# Editing a minibinder against CheW

The target is the CheW protein from the Terrabacteria group.

Target sequence: MLDNLNDSEPFILFELAGTTYALRSYFVQQMEMIEQITPVPNAAPFVEGVVFSRGQVIPAVNLRVRFGLEKIPYNPRTRLIVIHAGSRTVGVIADTAREFISVPVSTIQPPPEAISGLSSKYLEGIVTLGERLVLILNAEELLNSAEIEE

Starting binder sequence: MSIEEIIDIAENSDDPEEYQSALPVVLQAIRRYYRTGDPAELGISDEQLERMWRILARYVNSVFQ

Backbone model:
Amino acid sequence: MLDNLNDSEPFILFELAGTTYALRSYFVQQMEMIEQITPVPNAAPFVEGVVFSRGQVIPAVNLRVRFGLEKIPYNPRTRLIVIHAGSRTVGVIADTAREFISVPVSTIQPPPEAISGLSSKYLEGIVTLGERLVLILNAEELLNSAEIEE
Amino acid sequence: MSIEEIIDIAENSDDPEEYQSALPVVLQAIRRYYRTGDPAELGISDEQLERMWRILARYVNSVFQ
């Protein structure tokens, strides 16, 4: 009965260019609509700028740009997903986002070797939910990308 | 608190909470600059503005290191 107590875990799902991604809910502080983003000169190209949210200044990262996808205009479905990992807090911009979905841990598979268009450094695993393939991202690796280091 | 005092805190503080509390004021000054385009109208020098941009850029870039 209790093969392990973590048989299912909560995830936040989001989309970029028709592809579904997931983050462990543990790392997600909140999700917000896009409001005022203040550009910051000399920030990395995938950083749109900063937002002010709940008393904090939070960097806003455009995940489409970070993943090499075409940038699109924001719309009412666009979401800022605020991630907290370690001592760092960042907002990532996604085309859509959905609240909690429970994922059986036993259904999570390692990333296939064929996934080369997305840095495998960010990918923690994959899972099929219904008929949809979901790419599970490692929030800590997403914040520690070597692409920022020059 | 004056803008120079806020800038000094953001540049020199080793306390993450003190540092983080200064960032909103720096951001608000930057937002006013975007609206007007003239730091002198805001009562800040070109040097102070450059320091505020550096503060925000440092903060933003530190998230991914």

Every structure and binding outcome described here is a computational prediction rather than a measurement.

## Ser62 to Val

Ser62, in the binder's third helix, only grazes target Arg88. Changing it to Val is computed to be unfavorable, so the starting design remains the parent sequence. The variant cannot be placed reliably on the target. Valine branches close to the backbone and may suit this stretch of helix poorly, but the contacts offer no explanation.

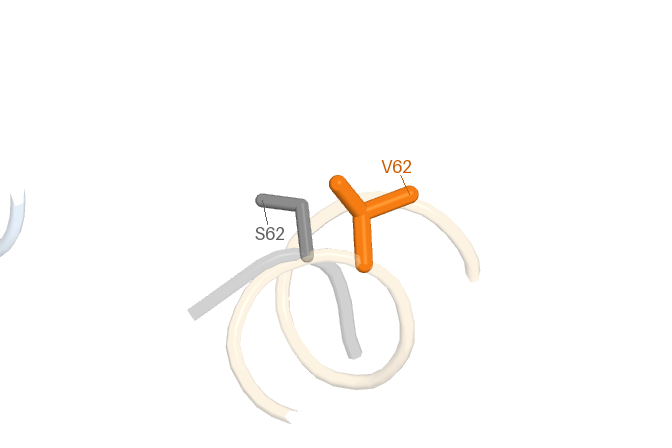
Ser62 to Val, with no target residue near enough to draw; close-ups show the old side chain in gray, the new one in orange and target residues in blue. Only one of the repeated predictions is pictured each time, with dashes for its possible hydrogen bonds; the text goes by what most predictions agree on, which may be fewer bonds.

## Gln20 to Arg and Gln65 to Met

Binder Gln20, in helix 2, has no consistent partner, while the terminal Gln65 brushes target Arg88, Leu143 and Asn144. With Arg and Met in their places, predicted binding is weaker, and neither is kept. Arg20 finds no partner either, and Met65 only skims target Ser145. Such sparse contacts do not reveal which edit is responsible.

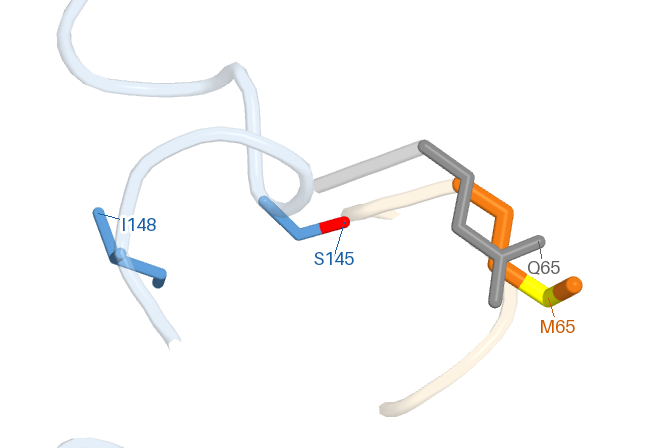
Gln65 to Met, with target Ser145 and Ile148.

## Val60 to Phe

Val60, in binder helix 3, rests against target Val47 and Pro59. Replacing it with Phe makes the modelled interaction much weaker, and the parent sequence stands. No dependable binding arrangement emerges for the variant. Both side chains are hydrophobic, so the likely problem is shape: a rigid aromatic ring may need more room than this site offers.

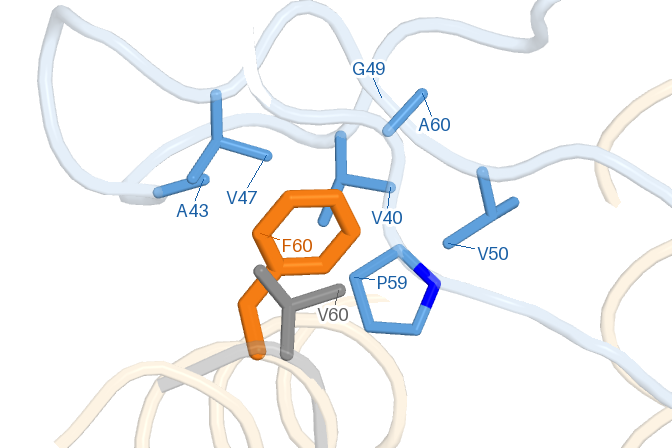
Val60 to Phe, laid onto the parent's pose, with target residues including Val40, Val47, Val50 and Pro59.

## Phe64 to Tyr

Binder Phe64 lies against target Phe46, Val61, Arg66 and Val90, and Tyr adds a hydroxyl to its ring. The edit is expected to hurt and is dropped. The prediction no longer settles on a trustworthy complex. Plausibly, the hydroxyl crowds this largely nonpolar patch, or sheds its water without gaining a hydrogen bond in return.

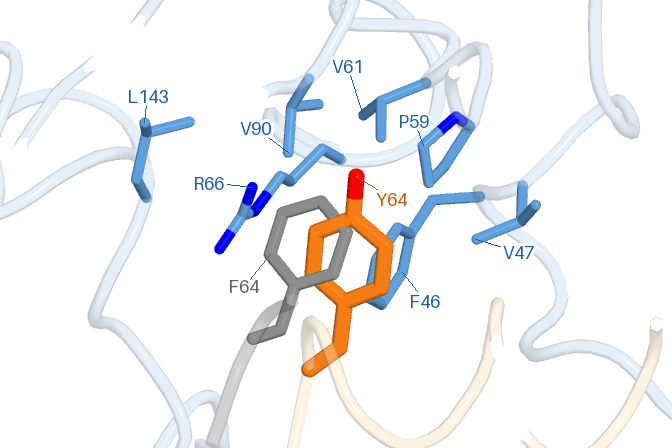
Phe64 to Tyr, with target residues including Phe46, Val61, Arg66 and Val90.

## Pro24 to Ile and Ala57 to Ser

In binder helix 2, Pro24 meets target Phe52 and Val57; in helix 3, Ala57 just reaches target Val40 and Pro41. Changing them to Ile and Ser leaves predicted binding about the same, so the parent sequence stays.

Ile24 retains only target Phe52, and Ser57 lightly contacts the target loop from Val40 to Asn42. Binder Asn61 loses its hydrogen bond to the backbone of target Asn42, and binder Phe64 leaves target Arg66. Either these contacts matter little or the edits offset each other.

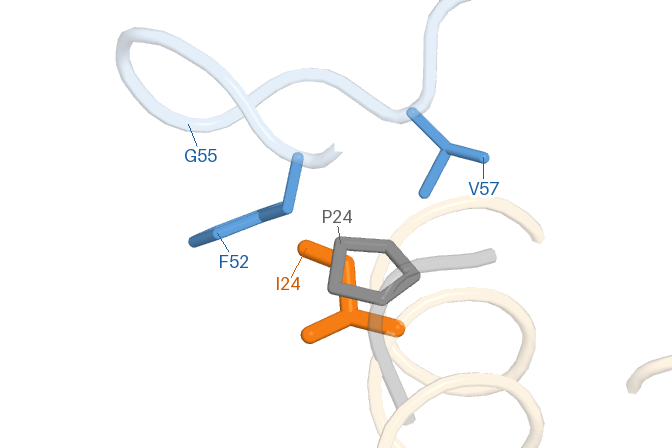
Pro24 to Ile, with target Phe52, Gly55 and Val57.

## Ala57 to Leu

This variant changes only binder Ala57, with its faint contact to target Val40 and Pro41, to Leu. Predicted binding is much stronger, and the variant becomes the parent sequence.

Leu57 settles against target Val40, Asn42 and Ala43. Its longer nonpolar side chain probably covers loop surface that Ala and Ser can hardly reach. Binder Asn61 again loses its hydrogen bond to target Asn42, and binder Phe64 its contact with target Arg66, so neither interaction appears essential.

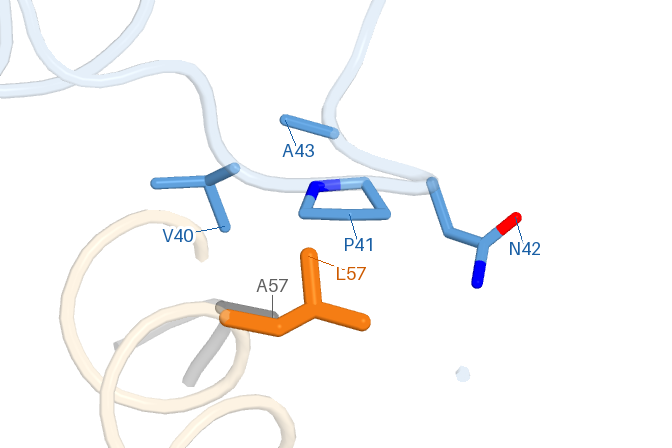
Ala57 to Leu, with target Val40, Pro41, Asn42 and Ala43.

## Ile30 to Ser and Arg31 to His

Both edits fall in binder helix 2. Ile30 grazes target Thr38, while Arg31 leans on target Gln36 and Thr38 and hydrogen-bonds to the latter. The pair is computed to be unfavorable and is discarded.

His31 hydrogen-bonds to both of those target residues, and Ser30 skims target Thr38 and Pro39. However, binder Leu27 loses target Thr38, and binder Tyr34 loses its hydrogen bond to target Pro39. The helix may sit less snugly, a cost that local hydrogen bonds need not repay.

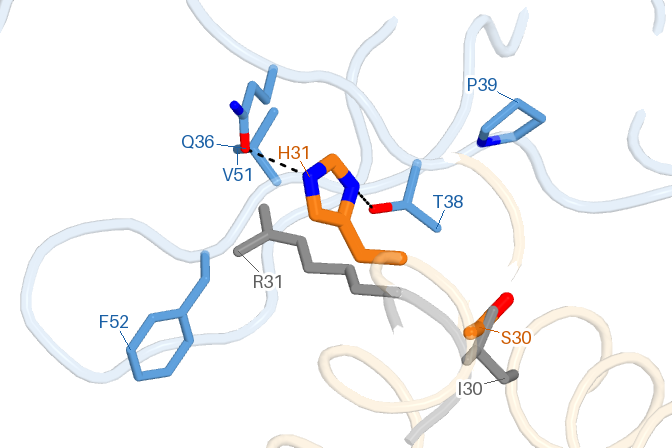
Arg31 to His and Ile30 to Ser, with target residues including Gln36, Thr38 and Pro39.

## Tyr34 to Arg and Phe64 to Leu

Binder Tyr34 covers target Thr38 and Pro39 and hydrogen-bonds to the proline's backbone. Binder Phe64 now contacts target Phe46, Val61, Val90 and Leu143. With Arg and Leu at these positions, the modelled interaction gets stronger, and both edits join the parent sequence.

Arg34 keeps only its packing against target Pro39, and binder Leu27 loses target Phe52. Leu64 holds target Val61 and Val90, while its backbone hydrogen-bonds to target Ser145. A smaller nonpolar residue may seat the helix end more comfortably, consistent with the earlier Tyr64 result, but neither edit is tested alone.

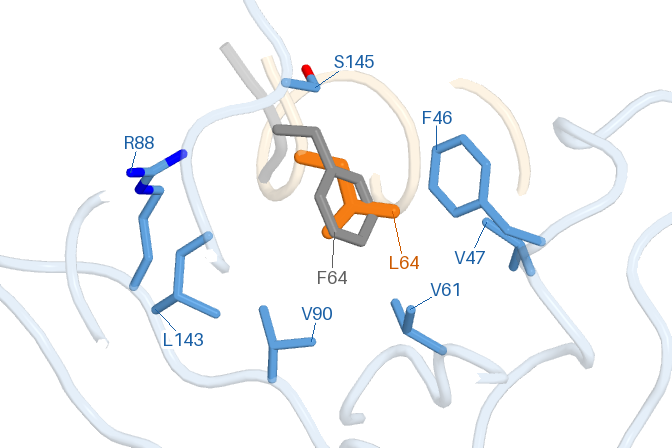
Phe64 to Leu, with target residues including Phe46, Val61, Val90 and Ser145.

## Leu27 to Phe and Arg34 to Phe

Binder Leu27 nestles against target Thr38, Val50 and Val57, and binder Arg34 against target Pro39. With Phe at both positions, the variant is expected to be a much weaker binder and is set aside.

Phe27 contacts target Phe52 and Val57, and Phe34 contacts target Thr38 and Pro39. Binder Arg31 gains target Phe52 and binder Leu56 gains target Val50, but binder Leu23 and Pro24 lose their packing on the target. The added bulk, perhaps at position 27, may lever that part of helix 2 away.

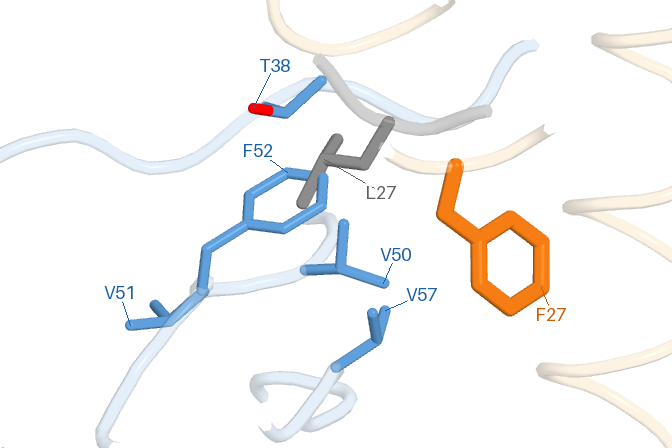
Leu27 to Phe, with target residues including Thr38, Val50, Phe52 and Val57.

## Leu56 to Glu

Leu56, in binder helix 3, sits against target Val40. Changing it to Glu is expected to hurt greatly, so Leu stays. The variant has no reliable placement on the target. A carboxylate is costly to remove from water, and a valine offers neither an opposite charge nor a side-chain hydrogen bond, which probably explains the loss.

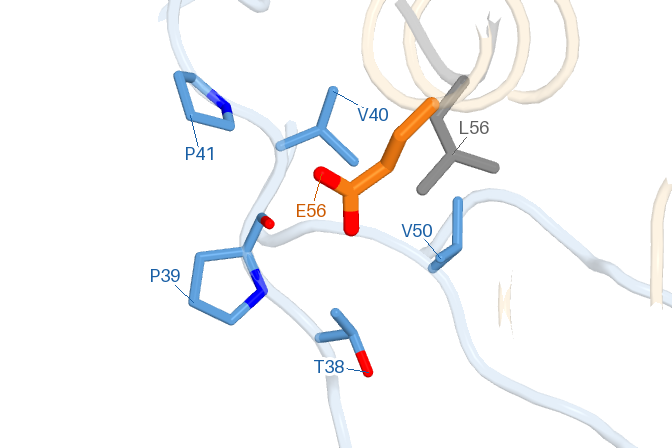
Leu56 to Glu, laid onto the parent's pose, with target residues including Thr38, Val40 and Val50.

## Trp53 to Tyr and Val60 to Ile

Binder Trp53 lies on target Pro41, and binder Val60 on target Val47 and Pro59. Changing them to Tyr and Ile is computed to be favorable, and both edits are carried forward.

Tyr53 keeps target Pro41, while Ile60 adds target Val40 and Val50 to valine's partners. Binder Leu27 regains target Phe52, and binder Leu57 gives up target Val40. Isoleucine's extra carbon plausibly fills a space that Phe overfills, although Tyr53 may also contribute.

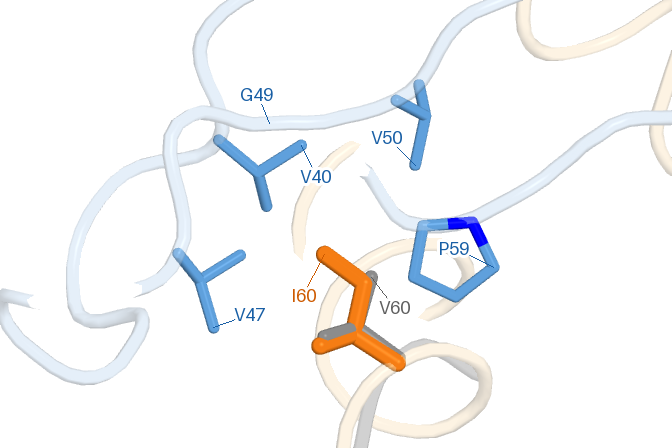
Val60 to Ile, with target Val40, Val47, Gly49, Val50 and Pro59.

## Leu56 to Ile

Here binder Leu56, still against target Val40, becomes its isomer Ile. The modelled interaction is essentially unchanged, and the parent sequence keeps Leu. Ile56 reaches target Val40 and Val50, and binder Leu57 recovers target Val40, but binder Leu23 loses target Val57. Taken with the Glu variant, this suggests that nonpolar character matters more here than exact branching.

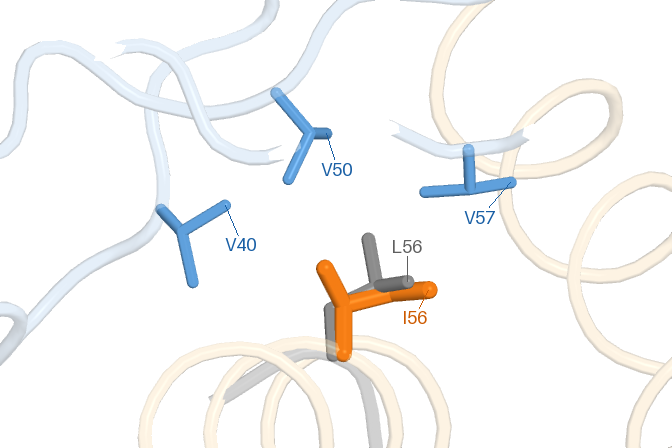
Leu56 to Ile, with target Val40, Val50 and Val57.

## Pro24 to Val and Ala40 to Glu

Binder Pro24 contacts target Phe52 and Val57, whereas Ala40, in a binder loop, has no lasting target contact. Substituting Val and Glu is computed to be roughly neutral, and neither is adopted.

Like Ile before it, Val24 keeps only target Phe52, and Glu40 finds no partner. Binder Arg31 loses its hydrogen bonds to target Gln36 and Thr38, along with its packing on Gln36, suggesting that these interactions may contribute only modestly.

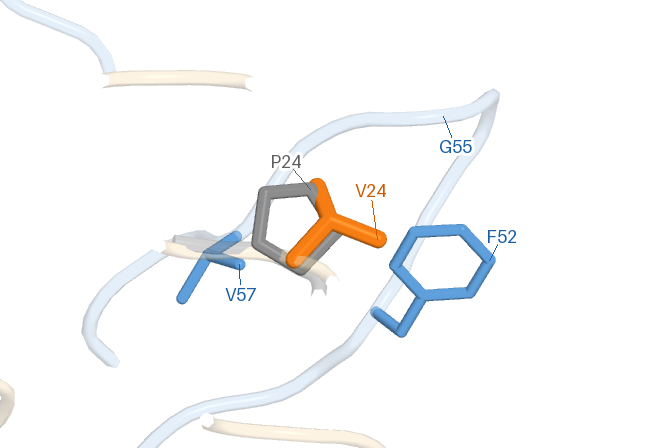
Pro24 to Val, with target Phe52, Gly55 and Val57.

## Leu23 to Phe and Leu57 to Arg

Binder Leu23 touches target Val57, and binder Leu57 rests on target Asn42 and Ala43. Predicted binding is weaker with Phe and Arg, so both leucines remain.

Phe23 keeps the same partner. Arg57 contacts target Val40 and Asn42 and hydrogen-bonds to the backbone of target Pro41, but leaves Ala43; binder Tyr53 gains target Val40. The hydrogen bond may not repay partial burial of a charge, though Phe23 could share the blame.

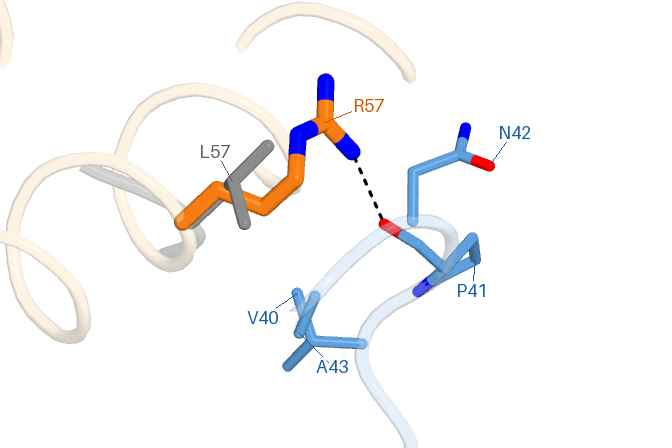
Leu57 to Arg, with target Val40, Pro41, Asn42 and Ala43.

## Glu17 to Asp and Gln20 to Glu

Neither Glu17 nor Gln20, both in binder helix 2, consistently contacts the target. Changing them to Asp and Glu is expected to make little difference, and the parent sequence is retained. The new residues also lack partners, which probably explains the result. Backbone hydrogen bonds from binder Leu64 to target Ser145, absent in the current parent, reappear without evident benefit.

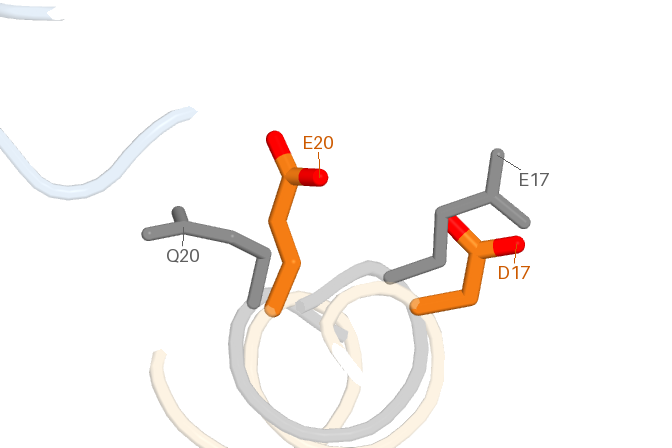
Glu17 to Asp and Gln20 to Glu, with no target residue near enough to draw.

## Tyr53 to Phe and Tyr59 to Val

Binder Tyr53 rests on target Pro41. Binder Tyr59 lies across target Val57 and Pro59 and hydrogen-bonds to that valine's backbone. With Phe and Val, the modelled interaction gets weaker, and the edits are dropped.

Phe53 keeps target Pro41, but Val59 loses the hydrogen bond and scarcely reaches tyrosine's partners. Binder Leu27 also loses target Val50, though binder Arg34 gains a hydrogen bond to target Pro39 and binder Leu57 regains target Val40. Shortening residue 59 is the likelier cause, but it is not tested separately.

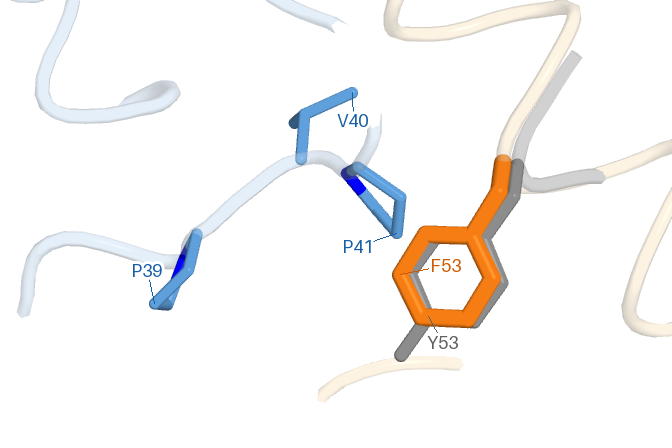
Tyr53 to Phe, with target Pro39, Val40 and Pro41.

## The resulting design

The best design overall carries Tyr34 to Arg, Trp53 to Tyr, Ala57 to Leu, Val60 to Ile and Phe64 to Leu. It is expected to be a much stronger binder than the starting design, and its interface is predicted with confidence.

Final binder sequence: MSIEEIIDIAENSDDPEEYQSALPVVLQAIRRYRRTGDPAELGISDEQLERMYRILLRYINSVLQ

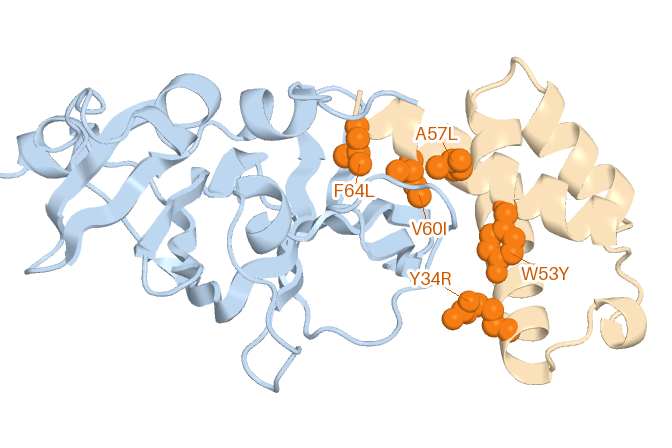
The whole final complex, with the target in pale blue, the binder in pale orange and side chains that differ from the start as orange spheres.

## What this target wants from a binder

The predictions favor well-fitted nonpolar side chains along binder helix 3. Leu57, against the target loop at Asn42 and Ala43, has the clearest support. Binder position 56 takes Leu or Ile against target Val40. Binder Ile60 fits among target Val40, Val47, Val50 and Pro59, and binder Leu64 meets target Val61 and Val90, though each was introduced alongside another edit. The models also favor keeping binder Tyr59, which combines packing with a hydrogen bond to target Val57, and every aromatic residue tried at binder position 53 holds target Pro41.

On binder helix 2, the favored design places Leu23, Pro24 and Leu27 over the target strand surface formed by Val50, Phe52 and Val57, with Arg31 and Arg34 beside the target loop from Gln36 to Pro39. Binder position 24 appears to tolerate Ile or Val.

The predictions argue most strongly against Glu at binder position 56, Phe at 60 and paired phenylalanines at 27 and 34. They also disfavor Val62, Tyr64 and the combinations containing Ser30, Arg57, Val59 or Met65. Overall, they reward filling nonpolar space without crowding it more consistently than they reward extra hydrogen bonds.